The target is a lipoprotein from Flavobacteriaceae.

Target sequence: MKFLKFTLLLVAIASLTGCASGYDSITPKSLNYASVNVKDGVKLEYKYDLLDKKYEKKEDKRGVKLVAVSITNTSERDLIFGKDLTLSYENGDYVPLMEYDKTFKSLRQSPLTHLFYLLLTPLNLHITKASSSGNIVTNSYPIGLLLGPGIAGGNMIAASTANGKFKKDLMEYNLQGTMIKKGETKYGLIGINTDSYDALQPVVKNASEAETKKEIAP

Starting binder sequence: GYEETMRFIERFVERIVELIREYYRRRGVEAKIVKKPPEPAPPWILGITTYELLIPLPDGRRLHIIIRQFYDAREASYNIYIEYEYLPPN

In silico complex, binder last:
């Protein structure tokens, strides 16, 4: 019984410390893109549903979607994302793209919520061996004094570590202000302020004056 | 608050019960597990939950385990009681 008691306690503690979720790094270049749209000499490949667990729940709660993109510039000129090139929905409305820091703040785990586990502090474990002779031996352990701070601290560290990795990916794959040269492919992670999985298309702004004049003068 | 803490402890106790079941199942023994109906308790004992486990051991004995959890409002404490006894063979 002593080995079983010790093993059960350790495994039960371990199973409860998993409430904070990890973050699996996203490599946009390595994704299998199923969604493709070609417009204005730009090929856009994109993928929703990149996040899971706590981060996915934040997407639903905050109305923010993380999208991976692969953008290939087959137009006649270099394009700066955010200036010359942006995204729209198929109905023509511009997509509400978010800066990477606002995307992070919206979707990050909240490490301090794990301080709730300090409420476990007054938890006691009492183990009694009964016998037919009437001898009753009870051992009492104030396990909350270890579990509360231990679970709180472990989950706070795990959440902070996951957030650091998430922020690193958002910074590394920040397309805003980057140049996509003629013939070049760039990969990115973009936050969108939306509750839907609408189709996306590229939109080139400031088309050549000849092309712009043709579009304006029907 | 109280309700969130009790739900956490209830899940913790459920996990303990499942770990006992799995420990013996890996050793070829299927534990009989019953979550008992609510028991009468003094008014300061809140949220009492009871599990009963009966485990036939290879040596012929039966391991009988009662697990109770509750909040004691007079002591302001959460409590898990595990009582066990080896019963003679049938």
């Amino acid at each position: 019984m002593k080995f079983l008691k010790f093993t059960l306690l350790l495994v039960a503690i371990a199973s409860l410390t998993g409430c904070a979720s990890g973050y699996d790094s996203i490599t946009p270049k390595s994704l299998n893109y199923a969604s493709v749209n070609v417009k204005d000499g730009v090929k856009l490949e994109y993928k929703y549903d990149l996040l899971d667990k706590k981060y996915e729940k934040k997407e639903d709660k905050r109305g923010v979607k993380l999208v991976a993109v692969s953008i290939t510039n087959t137009s006649e000129r270099d394009l700066i994302f955010g200036k010359d090139l942006t995204l729209s929905y198929e109905n023509g409305d511009y997509v509400p793209l978010m800066e990477y820091d606002k995307t992070f703040k919206s979707l990050r785990q909240s490490p301090l919520t794990h301080l709730f586990y300090l409420l476990l502090t007054p938890l006691n474990l009492h183990i009694t061996k009964a016998s037919s002779s009437g001898n009753i031996v009870t051992n009492s352990y104030p396990i909350g004094l270890l579990l509360g701070p231990g679970i709180a601290g472990g989950n706070m560290i795990a959440a902070s570590t996951a957030n650091g990795k998430f922020k690193k990916d958002l910074m590394e794959y920040n397309l805003q202000g980057t140049m996509i040269k003629k013939g070049e492919t760039k990969y990115g992670l973009i936050g969108i302020n939306t509750d839907s999985y609408d189709a996306l298309q590229p939109v080139v702004k400031n088309a050549s004056e000849a092309e712009t004049k043709k579009e304006i003068a029907p | 608050g109280y309700e969130e803490t009790m739900r956490f402890i209830e899940r913790f106790v459920e996990r303990i019960v499942e770990l006992i079941r799995e420990y013996y199942r890996r050793r070829g023994v299927e534990a009989k597990i019953v979550k008992k109906p609510p028991e009468p308790a003094p008014p300061w004992i809140l949220g009492i939950t009871t599990y009963e486990l009966l485990i036939p051991l290879p040596d012929g004995r039966r391991l009988h385990i009662i697990i109770r959890q509750f909040y004691d409002a007079r002591e302001a404490s959460y409590n898990i009681y595990i009582e066990y006894e080896y019963l003679p063979p049938n």

All structures and effects on binding described here come from computation, not experiment.

The first mutant has threonine in place of the binder's Ser77 and proline in place of Glu85, and it ranks about level with the starting design. Either residue at 77 only grazes target Pro122 and Asn124, while proline gives up the contact with target Ala130 at no evident cost. The starting design remains the baseline.

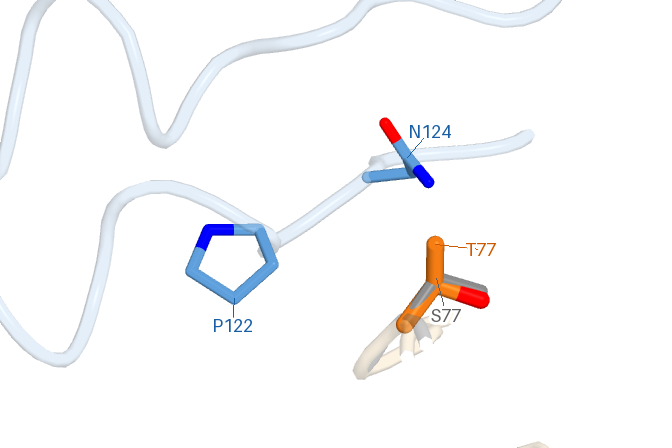
Threonine (orange) in place of Ser77 (gray), with target Pro122 and Asn124 (blue). The close-ups each come from a single predicted structure, whose polar contacts are dashed; a bond that most other predictions lack is treated as absent in the text.

Methionine in place of Thr5, with proline in place of Val17, is predicted to strengthen binding. Both lie in the binder's first helix. Threonine hardly reaches target Phe116, Leu119 and Leu120, whereas the longer, nonpolar methionine settles against them. Position 17 has no lasting target contact before or after, so methionine is the likelier cause, although proline can bend a helix and other helix contacts also shift. Both replacements enter the baseline.

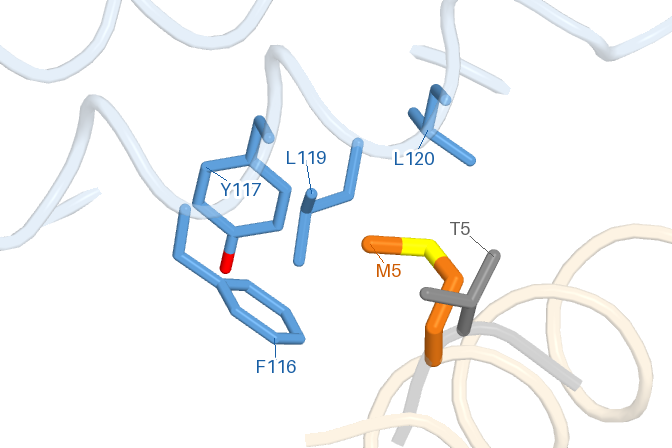
Methionine in place of Thr5, with target Phe116, Tyr117, Leu119 and Leu120.

With valine in place of Tyr23 and isoleucine in place of Tyr84, the design ranks far lower. Valine loses the helix's contact with target Phe6. Isoleucine, in the binder's fourth strand, keeps the backbone hydrogen bonds to target Thr128 and Ala130 but loses the packing against Phe3, Ile127, Thr128 and Lys129. One or both rings probably supply surface that smaller branched side chains cannot.

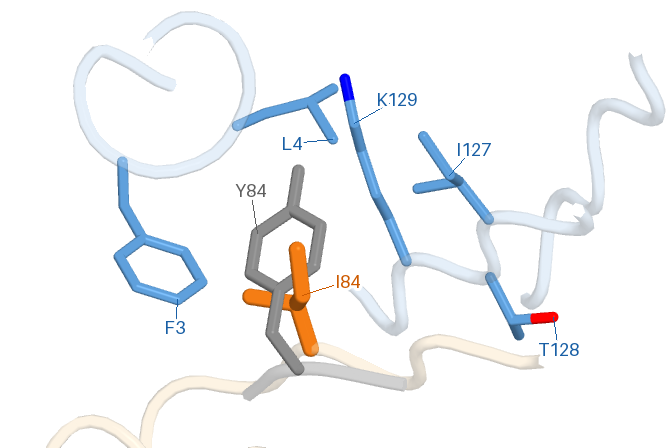
Isoleucine in place of Tyr84, with target Phe3, Ile127, Thr128 and Lys129.

Tryptophan in place of Met5 and aspartate in place of Leu19 are together predicted to destabilize the complex. The binder shifts, and tryptophan leaves target Phe116 and Leu120 for Pro122 and a hydrogen bond to the Leu119 backbone. Aspartate trades target Leu10, Ile13 and Ala14 for a hydrogen bond to Ser15. The polar gains apparently do not repay the lost hydrophobic packing.

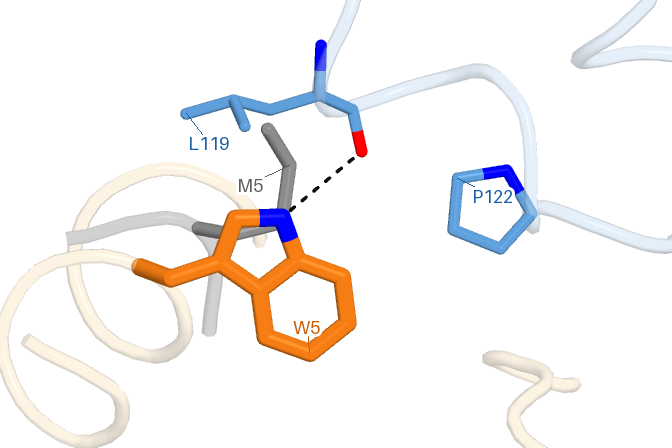
Tryptophan in place of Met5, with target Leu119 and Pro122 and the old binder overlaid on the new pose.

Serine in place of Ile80 and glutamine in place of Glu83 leave predicted binding about the same. Serine drops the packing against target Leu123 and Leu125 but preserves the backbone bonds to Asn124 and His126, and glutamine still meets target Thr128 and Ala130. New contacts at the binder's amino terminus may offset the loss. Neither replacement is kept.

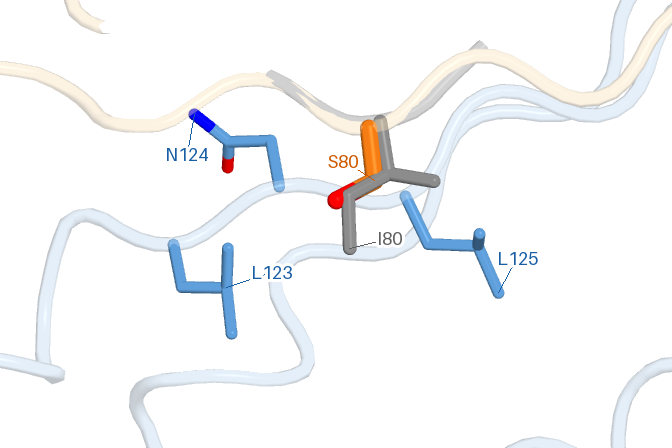
Serine in place of Ile80, with target Leu123, Asn124 and Leu125.

A mutant carrying asparagine in place of Tyr78 and leucine in place of Glu83 is predicted to diminish binding. The backbone bonds at 78 survive, but asparagine no longer rests against target Pro122, and leucine holds target Thr128 without Ala130. Aromatic rings stack well on proline, so losing tyrosine is a plausible cause, though not an isolated one.

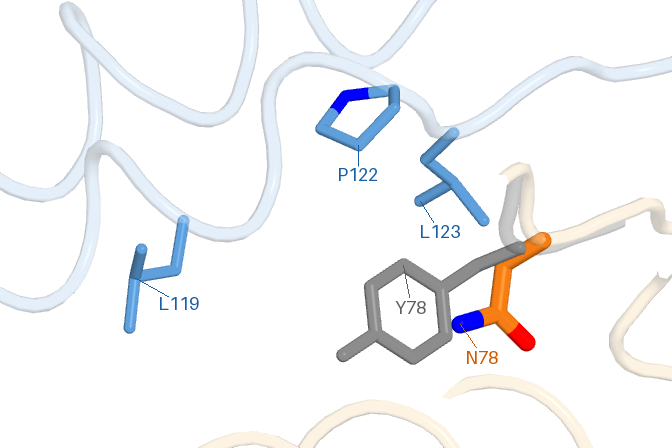
Asparagine in place of Tyr78, with target Leu119, Pro122 and Leu123.

Putting valine in place of Tyr24 and threonine in place of Glu85 is predicted to weaken binding. Valine loses a marginal contact with target Phe6. Threonine hydrogen-bonds to the backbone of target Ala130, but lacks glutamate's contact with Ser131 and bond to the Ser132 backbone. Shorter reach may matter, yet the starting design tolerates proline here, so the cause is uncertain.

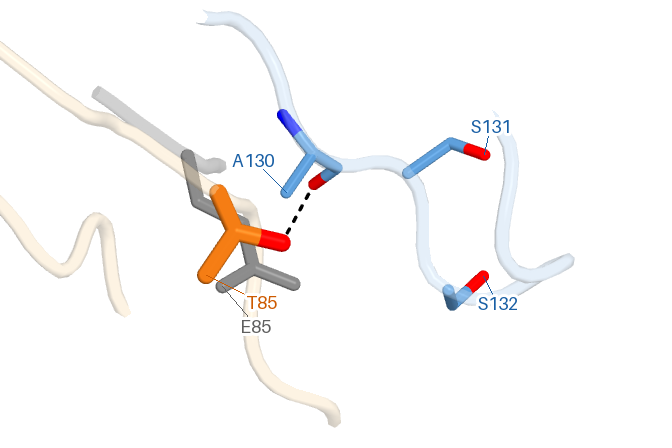
Threonine in place of Glu85, with target Ala130, Ser131 and Ser132.

Isoleucine in place of Ser77, paired with glutamine in place of Glu83, scarcely moves the ranking, and the baseline stands. Position 77 still only brushes target Pro122 and Asn124. Glutamine meets target Thr128 and Ala130 as glutamate does, suggesting that the charge at 83 is dispensable.

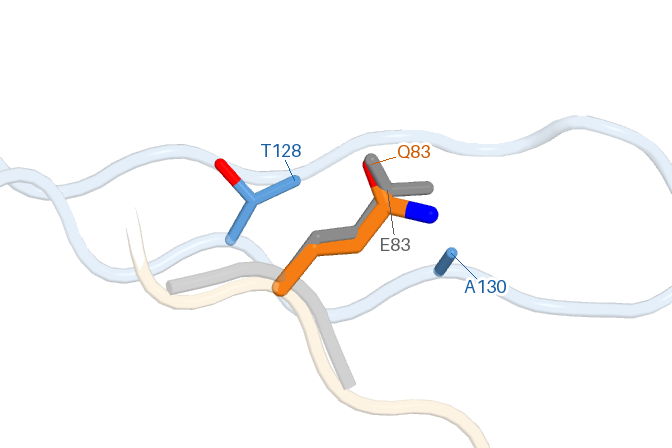
Glutamine in place of Glu83, with target Thr128 and Ala130.

Methionine in place of Gly1 and valine in place of Met5 have little predicted effect and are not retained. Valine keeps target Phe116 and Leu119 but falls short of Leu120. The new terminal methionine reaches target Leu119, and binder Ile9 gains target Leu123, perhaps in compensation.

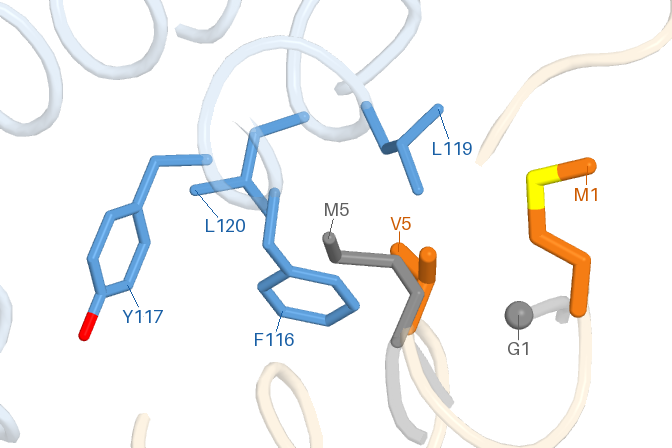
Valine in place of Met5 and methionine in place of Gly1, with target Phe116, Leu119 and Leu120.

When valine in place of Met5 accompanies isoleucine in place of Phe8, the mutant ranks alongside the baseline, which is kept. Valine again loses target Leu120. Isoleucine retains target Tyr117 and Leu120 and exchanges Ile151 for Phe116, so an aliphatic side chain seems able to serve at this helix position.

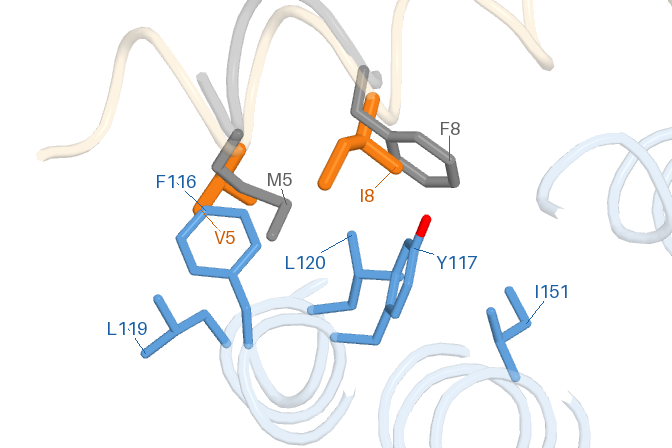
Isoleucine in place of Phe8 and valine in place of Met5, with target Phe116, Tyr117, Leu120 and Ile151.

With leucine in place of Ile9 and tyrosine in place of Leu63, the design ranks lower. Leucine keeps target Leu120 and adds Leu123, while position 63, in the third strand, skims target Lys2 and Phe6 instead of Phe3. These local changes do not explain the decline, though binder Phe12, Leu19 and Ile20 lose contacts farther along the helix.

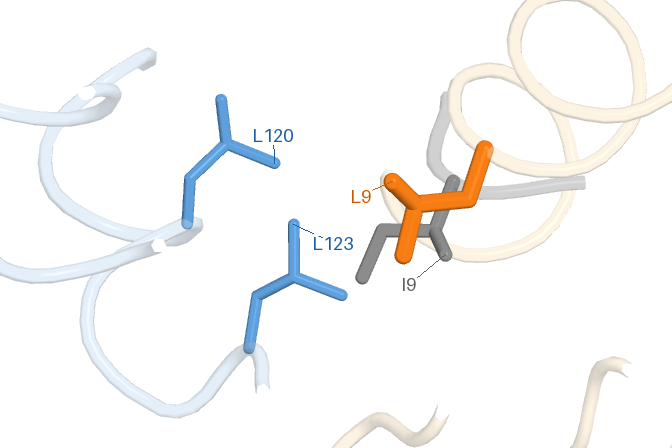
Leucine in place of Ile9, with target Leu120 and Leu123.

Tyrosine in place of Phe8 and tryptophan in place of Tyr84 are predicted to weaken binding greatly. Tyrosine keeps target Tyr117 and Leu120 and swaps Ile151 for Leu16 and Phe116. Tryptophan retains the backbone bonds and lies against target Met1 and Lys129, but loses the packing with Phe3, Ile127 and Thr128. Isoleucine at 84 loses these too, which points to a specific fit for tyrosine, although neither replacement is tested alone.

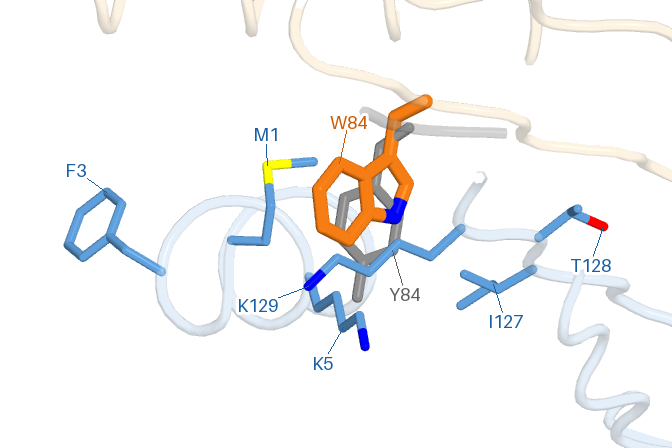
Tryptophan in place of Tyr84, with target Met1, Phe3, Ile127 and Lys129.

Methionine in place of Phe12, together with histidine in place of Asn79, is predicted to boost binding. On the helix, methionine keeps target Ala14 and Ser15 while releasing Val11 and Leu147. On the strand, histidine preserves the hydrogen bond and packing with target His126 and adds Asn124. Binder Met5 also gains target Tyr117, and binder Phe8 gains target Gly18. The benefit may come from the broader imidazole ring, or from a flexible methionine letting the helix settle. Both replacements join the baseline.

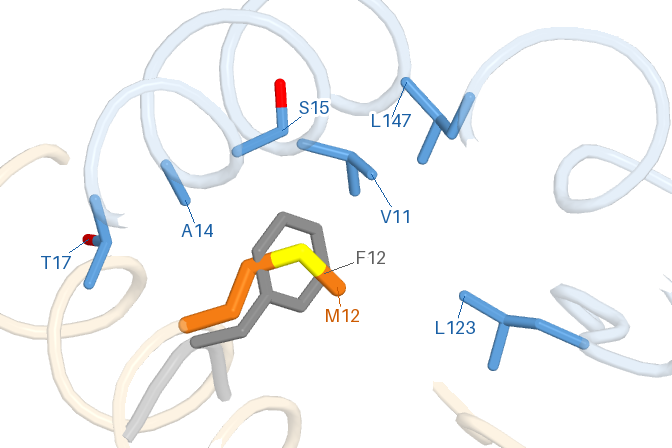
Methionine in place of Phe12, with target Val11, Ala14, Ser15 and Leu147.

The combination of tryptophan in place of Ile80 and asparagine in place of Tyr81 is predicted to destabilize the complex. Tryptophan keeps the backbone bonds and target Leu123 but exchanges Leu125 for Ile143, and asparagine still touches target His126. Excess bulk at 80 or the missing ring at 81 could be responsible.

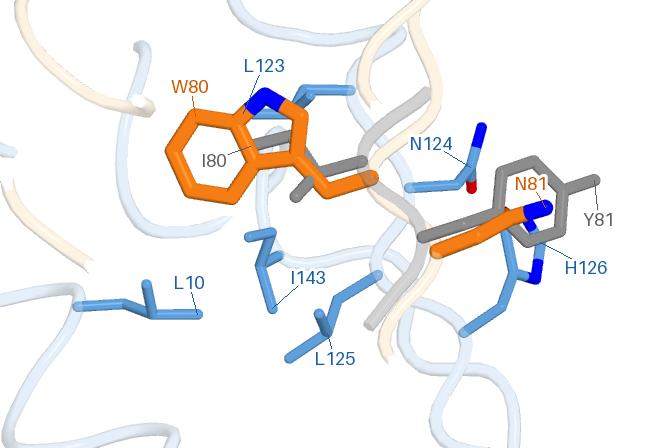
Tryptophan in place of Ile80 and asparagine in place of Tyr81, with target Leu123, Leu125, His126 and Ile143.

Leucine in place of Ile80 and valine in place of Ile82 make no clear difference to predicted stability and are set aside. Leucine loses target Leu123 and valine loses target Leu125, but both keep their backbone bonds. The strand pairing appears to absorb modest changes in side-chain shape.

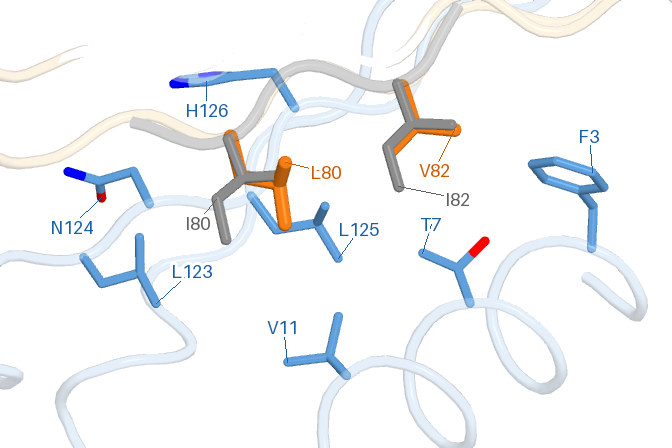
Leucine in place of Ile80 and valine in place of Ile82, with target Phe3, Leu123 and Leu125.

A mutant with valine in place of Met5 and isoleucine in place of Leu54 ranks about the same, leaving the baseline unchanged. Position 54, in the second strand, makes no persistent target contact either way. Valine loses target Tyr117 and Leu120 but holds Phe116 and Leu119, which may be the contacts that matter most at position 5.

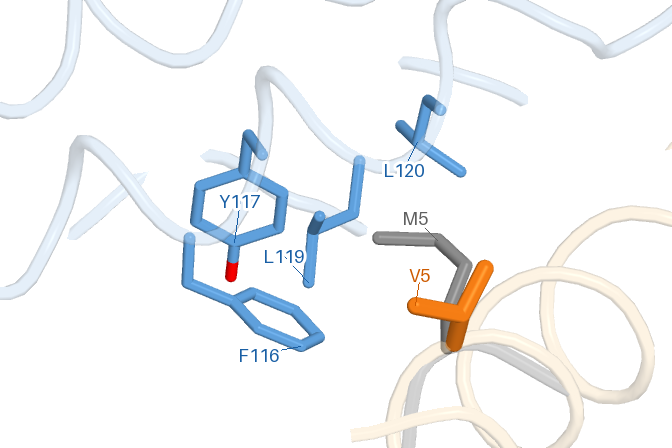
Valine in place of Met5, with target Phe116, Tyr117, Leu119 and Leu120.

With threonine in place of Phe8 and leucine in place of Tyr78, the mutant ranks far lower. It cannot be placed reliably on the target, so its contacts are unknown. In the baseline, Phe8 spans target Thr17, Gly18, Tyr117 and Leu120, while Tyr78 covers target Pro122 and Leu123. Removing both rings may loosen helix and strand at once.

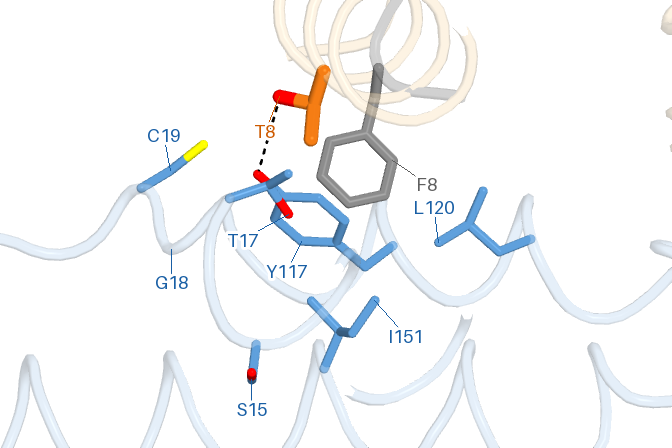
Threonine in place of Phe8, with target Thr17, Gly18, Tyr117 and Leu120.

Tryptophan in place of Tyr81 and valine in place of Ile82 are predicted to leave binding much as it is, and are not adopted. Tryptophan keeps target His126 and adds Thr138. Valine keeps its backbone bonds and target Phe3 while trading Leu125 for Thr7, so packing seems merely redistributed.

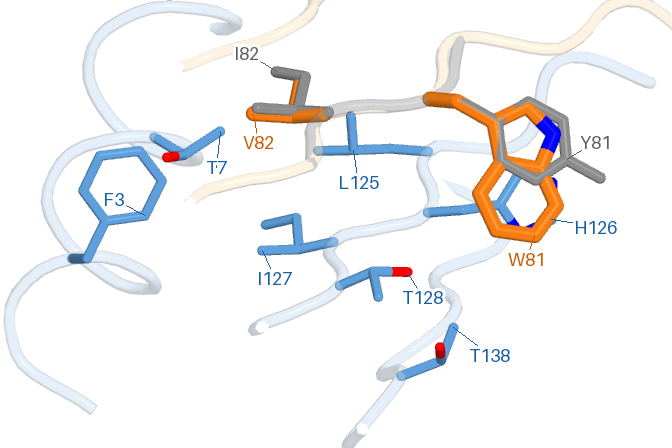
Tryptophan in place of Tyr81 and valine in place of Ile82, with target Phe3, Thr7, His126 and Thr138.

The best design overall has methionine in place of both Thr5 and Phe12, proline in place of Val17 and histidine in place of Asn79. It ranks far higher than the start, and its interface is predicted with moderate confidence.

Final binder sequence: GYEEMMRFIERMVERIPELIREYYRRRGVEAKIVKKPPEPAPPWILGITTYELLIPLPDGRRLHIIIRQFYDAREASYHIYIEYEYLPPN

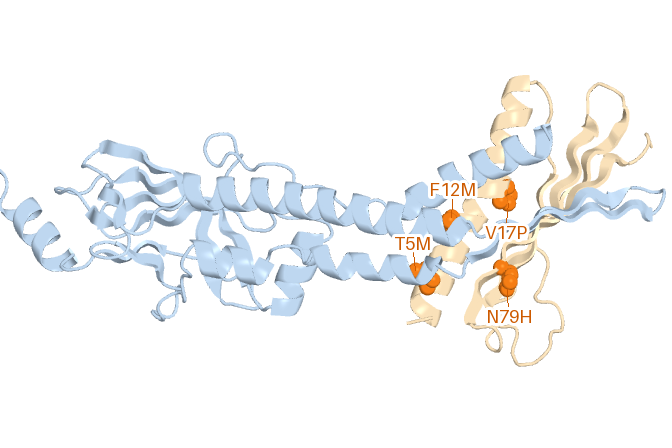
The final complex, with the target pale blue, the binder pale orange and the replaced side chains as orange spheres.

Against this target, the predictions favor a binder that pairs a strand with the target backbone from Pro122 to Ala130 and lays a hydrophobic helix face across the target's helices. On the binder's strand, they favor tyrosine at 78, over target Pro122 and Leu123, and especially at 84, against target Phe3 and Ile127 to Lys129. Between these, histidine at 79 and an aromatic ring at 81 suit target His126. Binder positions 80 and 82 accept medium or smaller side chains, 83 accepts glutamate or glutamine, 77 is permissive, and the case for glutamate at 85 is mixed.

On the binder's helix, the predictions favor methionine or valine at 5 for target Phe116 and Leu119, and phenylalanine or isoleucine at 8 for target Tyr117 and Leu120. Binder Met12, Leu19, Ile20 and Tyr23 cover the target's amino-terminal helix from Phe6 to Ser15.

Because the replacements come in pairs, each individual preference is an inference. With that reservation, the changes to avoid in the binder are replacing Tyr78 or Tyr84, shortening Tyr23, introducing tryptophan at 5 or 80, and placing polar or charged groups at 8 or 19.